Q: The target is Acyl-coenzyme A thioesterase 13 from Spirurina: MANRYFQSVVKVLKSLDKFSGFVQSCRVISATKGTVEIEFDVTNEHVNSSEHLHEGCIASLIDMVTSVAISAYKTNVSIDLFISYPNCAKLGDTVIVTGKVCYSNNKLAYTRAEVRRKKDNLLIAYGQHTKVFPKNPN

The starting minibinder is: SFRALVREALNIMEDMIANPDELPSEESEEAYYMLLVALILFKEQAPVEGPDPEVDRLFDEMQEALEELRGVFDEINN

Structure prediction before any mutation:
Amino acid sequence: MANRYFQSVVKVLKSLDKFSGFVQSCRVISATKGTVEIEFDVTNEHVNSSEHLHEGCIASLIDMVTSVAISAYKTNVSIDLFISYPNCAKLGDTVIVTGKVCYSNNKLAYTRAEVRRKKDNLLIAYGQHTKVFPKNPN
Amino acid sequence: SFRALVREALNIMEDMIANPDELPSEESEEAYYMLLVALILFKEQAPVEGPDPEVDRLFDEMQEALEELRGVFDEINN
Repeated sequence: MANRYFQSVVKVLKSLDKFSGFVQSCRVISATKGTVEIEFDVTNEHVNSSEHLHEGCIASLIDMVTSVAISAYKTNVSIDLFISYPNCAKLGDTVIVTGKVCYSNNKLAYTRAEVRRKKDNLLIAYGQHTKVFPKNPN
Repeated sequence: SFRALVREALNIMEDMIANPDELPSEESEEAYYMLLVALILFKEQAPVEGPDPEVDRLFDEMQEALEELRGVFDEINN
């Protein structure tokens, strides 16, 4: 039987989808220390004129999963974000966005993210994101 | 309503803080990370819902609660 806190949080996340301005809001697959995995449906609001998932949306998804992976309740500042786009996702695709911490300490975190098409695991995008934690965030 | 959903998430965190003996479990720690995801999604949704000072206050409370819970889980995992 699932823990009562886990059940309550799942209910909150499902209810949040109803308030989204987009039908295809992110759905959490798993979230653990240093690793997060979400599912994202590509809709008309996320594509360019060729009906491909546009790069800005990919960058936002990568920023989100890497931020969760480092427990982003702390004040942080992005130094670098590198994204490679080997393939395109298209209108109607579902993508799996995975973020993980590769290294962190009190001053900085190196994170990585992947965006993969759900149906065949094709690598759509790969990102590296470096964040710093200011010494006196107050 | 959106405000009620944000308040419900905060209530879950406050319950976890009040009952630390129930937190040593993989599912409790997973719930913590899913609440962190919820905070990020709430903040992304807030501009669509429009300005709401009560929601902004609740976001501040959620950030403080998540920081407290991180400390609790760090002690459990030491």

All structures and binding effects discussed here are computed, not measured.

What does the binder mutation Q63→E do?

A: It gives a large predicted gain and becomes the parent for the next design. On helix 3, Q63 only grazes target Y73, whereas glutamate rests against both Y73 and K74. Its negative charge may suit that lysine, although no salt bridge appears between them. Binder K43 also gains a hydrogen bond to the target's Y73 backbone.

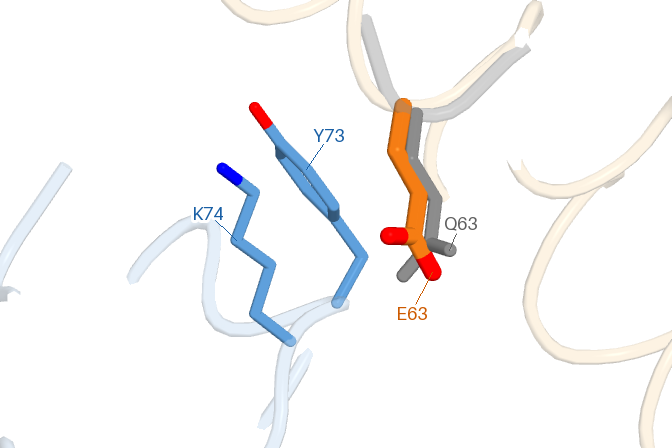
Q63→E beside target Y73 and K74, with the old side chain gray, the new one orange and target residues blue. Throughout, dashed lines are the polar contacts of just the one model drawn; only those that persist from model to model count as bonds in the text.

Q: What about Y32→L, on helix 2?

A: Predicted binding is much weaker. The tyrosine only brushes target S71, yet with leucine the binder has no reliable placement. That light contact does not explain so large an effect.

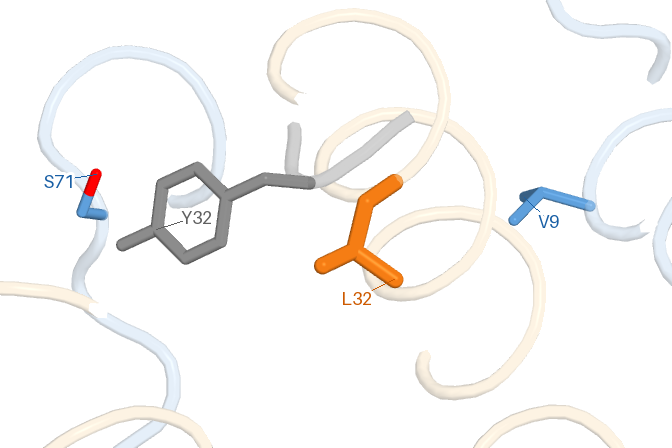
Y32→L laid onto the parent's pose, near target V9 and S71.

Q: And L41→F, further along that helix?

A: Predicted binding is essentially unchanged, so leucine stays. It sits among target L16, V23, C26 and M64. Phenylalanine keeps these and also reaches target L13 and V28, but binder I40 loses target M64. This hydrophobic pocket seems to accept a ring without rewarding it.

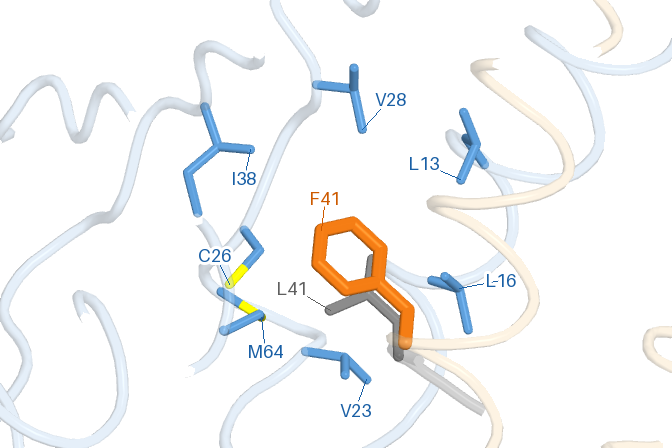
L41→F among target L13, L16, V23, C26, V28 and M64.

Q: How does Q45→F fare, also on helix 2?

A: The modelled interface deteriorates sharply. Glutamine touches target F19 and V23 and hydrogen-bonds to the backbone of S20. Phenylalanine lies against F19 and S20, but it loses V23 and has no polar group to make that bond, which probably contributes to the loss.

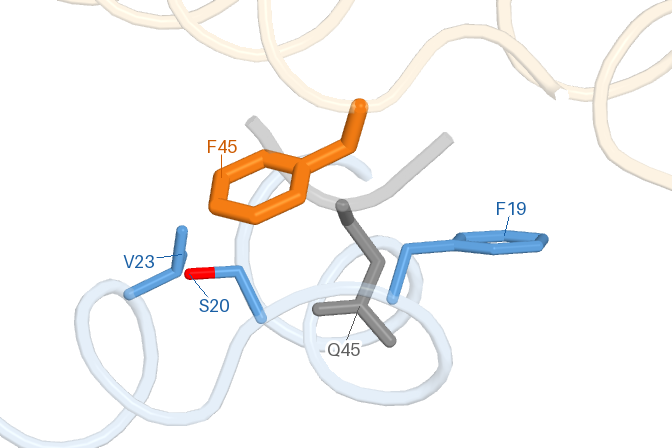
Q45→F with target F19, S20 and V23.

Q: What happens with E67→H, on helix 3?

A: Predicted binding holds about level, and glutamate is retained. Histidine still touches and hydrogen-bonds to target Y73 but gives up the salt bridge with target K74, suggesting that this charge pair is dispensable.

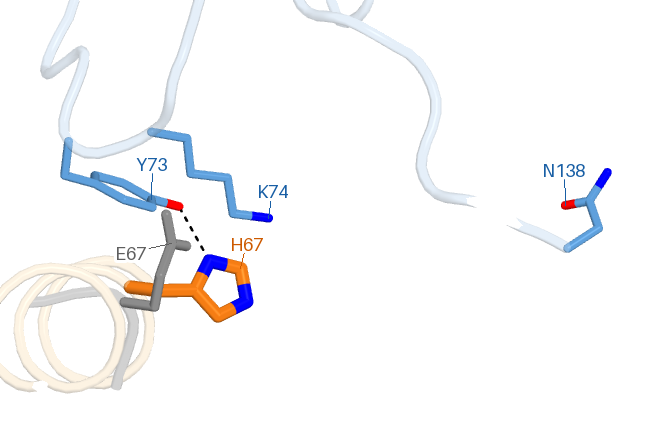
E67→H near target Y73 and K74.

Q: What does E8→D + I12→E do to the design?

A: It brings a large predicted loss. On the parent's helix 1, E8 lies against target V12, and I12 against target S8 and V9. The mutated binder cannot be placed with confidence. Shortening one side chain and putting a charge beside a valine could both hurt, and their effects cannot be separated.

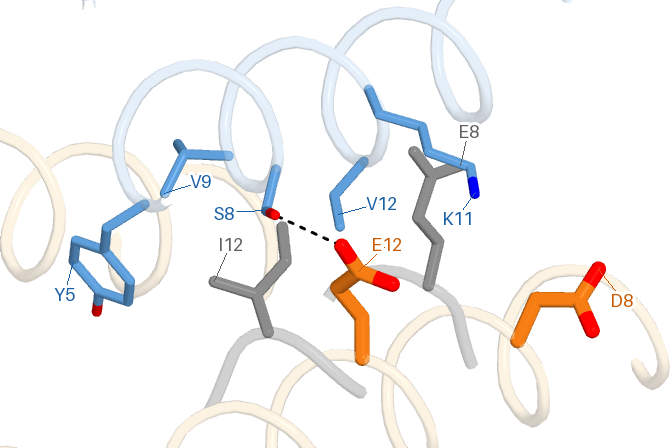
E8→D + I12→E facing target S8, V9 and V12.

Q: How does L41→I compare with the parent?

A: It is predicted to diminish binding. Isoleucine keeps target L16 and V23 but misses C26 and M64, and neighboring binder I40 loses target M64 and V68. Branching closer to the backbone may fit this pocket less well than leucine's shape does.

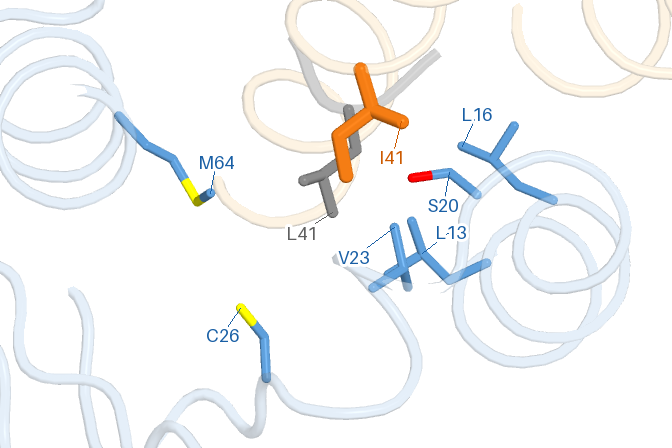
L41→I among target L16, V23, C26 and M64.

Q: And Q45→M?

A: Predicted binding is weaker. Methionine preserves the contacts with target F19 and V23 and adds L16, but the hydrogen bond to the S20 backbone disappears. Extra hydrophobic contact apparently does not make up for it.

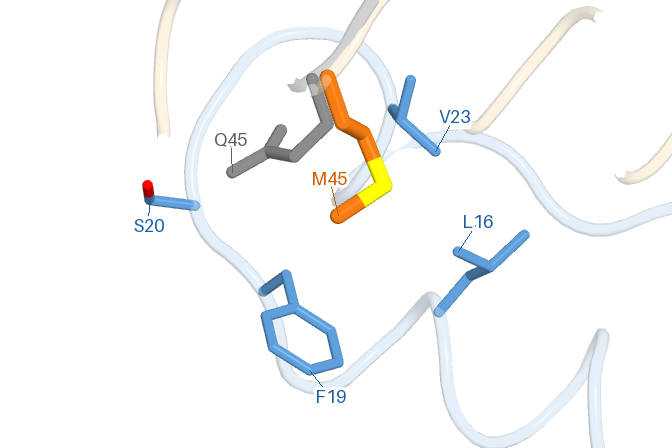
Q45→M with target L16, F19, S20 and V23.

Q: What about F2→Y, at the start of helix 1?

A: The predicted loss is large. Phenylalanine rests on target F19, while tyrosine makes no lasting contact with the target, and binder L5 loses target V12. The added hydroxyl may be poorly suited to this nonpolar patch.

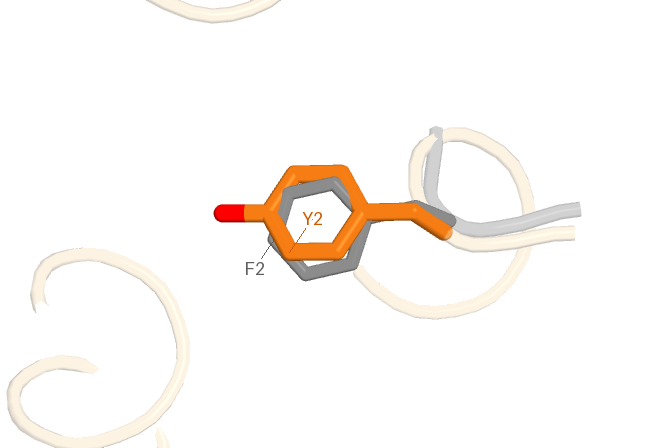
F2→Y, with the parent laid onto the new pose.

Q: What does Q45→W give?

A: Much weaker predicted binding. Like phenylalanine, tryptophan touches target F19 and S20 but loses both V23 and the backbone hydrogen bond. Methionine keeps V23 and suffers less, so a bulky ring seems to add a penalty of its own.

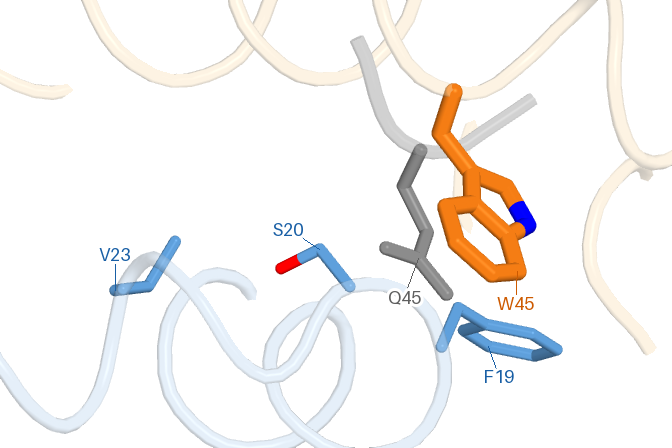
Q45→W beside target F19, S20 and V23.

Q: How about Y33→R, on helix 2?

A: It is predicted to diminish binding greatly. Tyrosine lies across target A31, T32 and K33, and with arginine no dependable bound arrangement emerges. Losing the flat ring and bringing a positive charge near that lysine are both plausible causes.

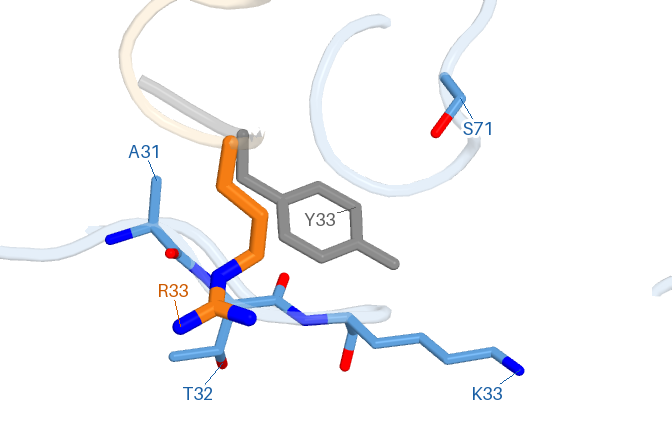
Y33→R laid onto the parent's pose, by target A31, T32 and K33.

Q: And L41→Y?

A: The modelled interface deteriorates severely. Tyrosine contacts target F22 and V23, giving up L16, C26 and M64, while binder M34 loses target F6 and V10. Since phenylalanine is tolerated here, the likely problem is the hydroxyl, which is costly to bury without a hydrogen-bonding partner.

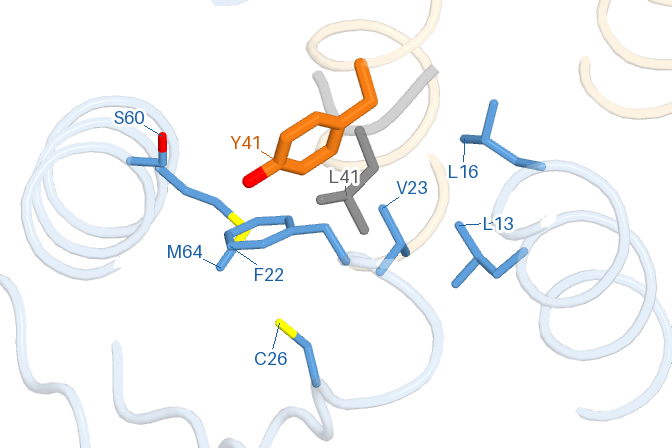
L41→Y among target L16, F22, V23, C26 and M64.

Q: What comes of L36→T + V72→I?

A: Predicted binding is stronger, and both mutations join Q63→E in the parent. On helix 2, L36 touches target S71 and Y73, while the smaller, more polar threonine touches only Y73 in this design. Binder position 72, on helix 3, has no consistent target contact before or after. The contacts do not explain the gain, and neither mutation can be credited alone.

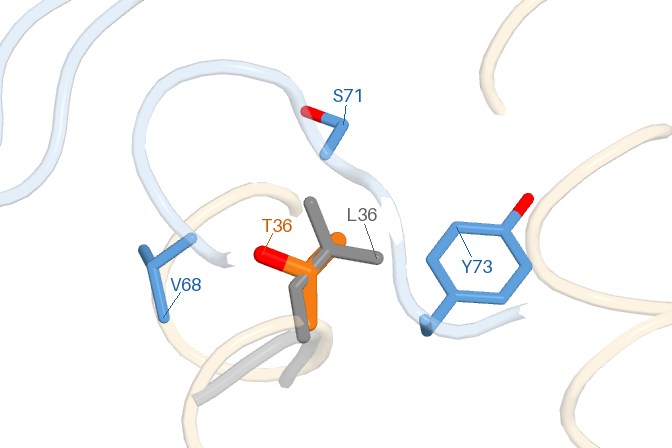
L36→T near target V68, S71 and Y73.

Q: What is the effect of F42→V, on helix 2?

A: A large predicted loss. Phenylalanine spans target V12 and L16, and with valine the binder's position becomes uncertain. Valine is also hydrophobic, but is probably too short to cover that surface.

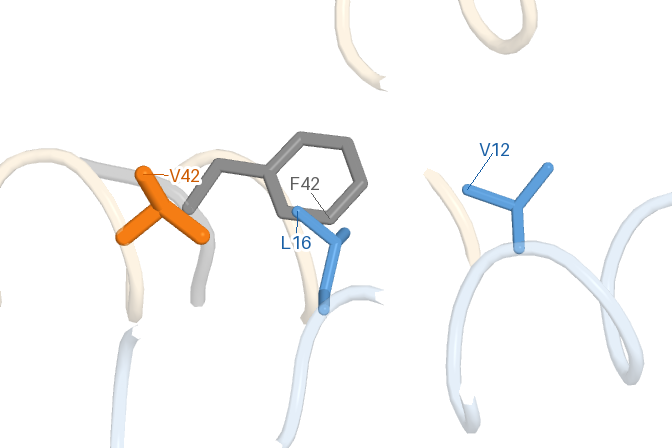
F42→V opposite target V12 and L16.

Q: And S28→V, early in helix 2?

A: It is predicted to boost binding and is carried into the parent. Serine hydrogen-bonds to target N3, whereas valine nestles against both N3 and Y5. Binder D15 gains hydrogen bonding to target Y5 as binder E22 loses it, and binder E27 reaches target F6. Nonpolar contact beside the tyrosine may be worth more than serine's bond.

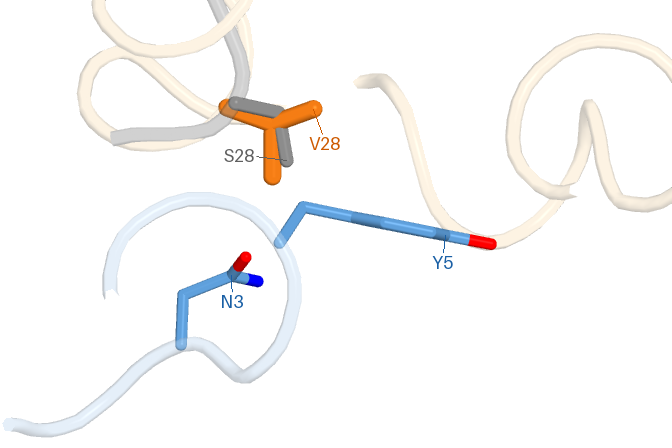
S28→V beside target N3 and Y5.

Q: What does M34→W do, on the same helix?

A: Predicted binding is far weaker, so methionine stays. It fits among target F6, V10, L13 and V28. Tryptophan keeps F6 and L13 but trades the others for V23, C26 and M64, while binder F2 and L5 both lose target F19. The large ring appears to shift the binder at the expense of contacts elsewhere.

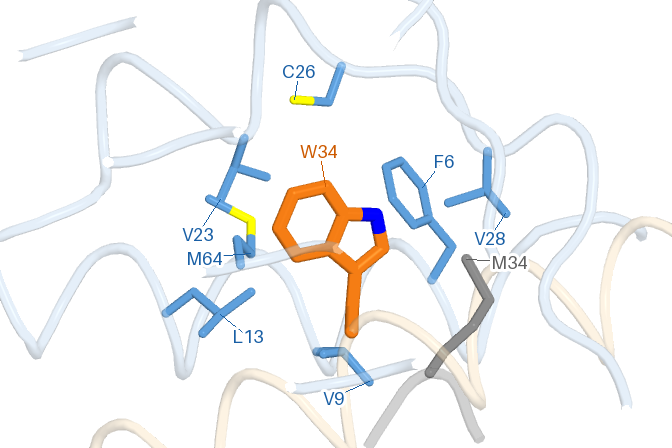
M34→W among target F6, L13, V23, C26, V28 and M64.

Q: Which design ranks highest overall?

A: The one carrying S28→V + L36→T + Q63→E + V72→I, with a confidently modelled interface and a large predicted gain over the start. Its sequence is: SFRALVREALNIMEDMIANPDELPSEEVEEAYYMLTVALILFKEQAPVEGPDPEVDRLFDEMEEALEELRGIFDEINN

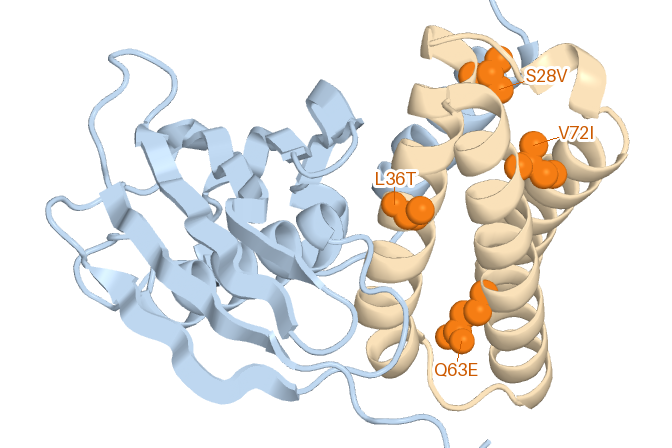
The final complex, with the target pale blue, the binder pale orange and side chains that differ from the start as orange spheres.

Q: What does this target want from a binder?

A: The predictions favor a closely fitted hydrophobic face on helix 2: flexible M34 against target F6 and L13, leucine or phenylalanine at 41 by target L16 and M64, and F42 across target V12 and L16. They also favor keeping the binder's aromatic F2, Y32 and Y33, and its E8 and I12 as a pair.

Around that core, they favor glutamine at 45 to bond with the target's S20 backbone, glutamate at 63 beside target Y73 and K74, and valine at 28 against target Y5. Binder T36 and I72 are supported only in combination.

They disfavor added hydroxyls at binder positions 2 and 41, isoleucine at 41, arginine at 33, tryptophan at 34, a small side chain at 42 and hydrophobic replacements at 45. Against this target, matching local shape and polarity is predicted to matter more than adding bulk.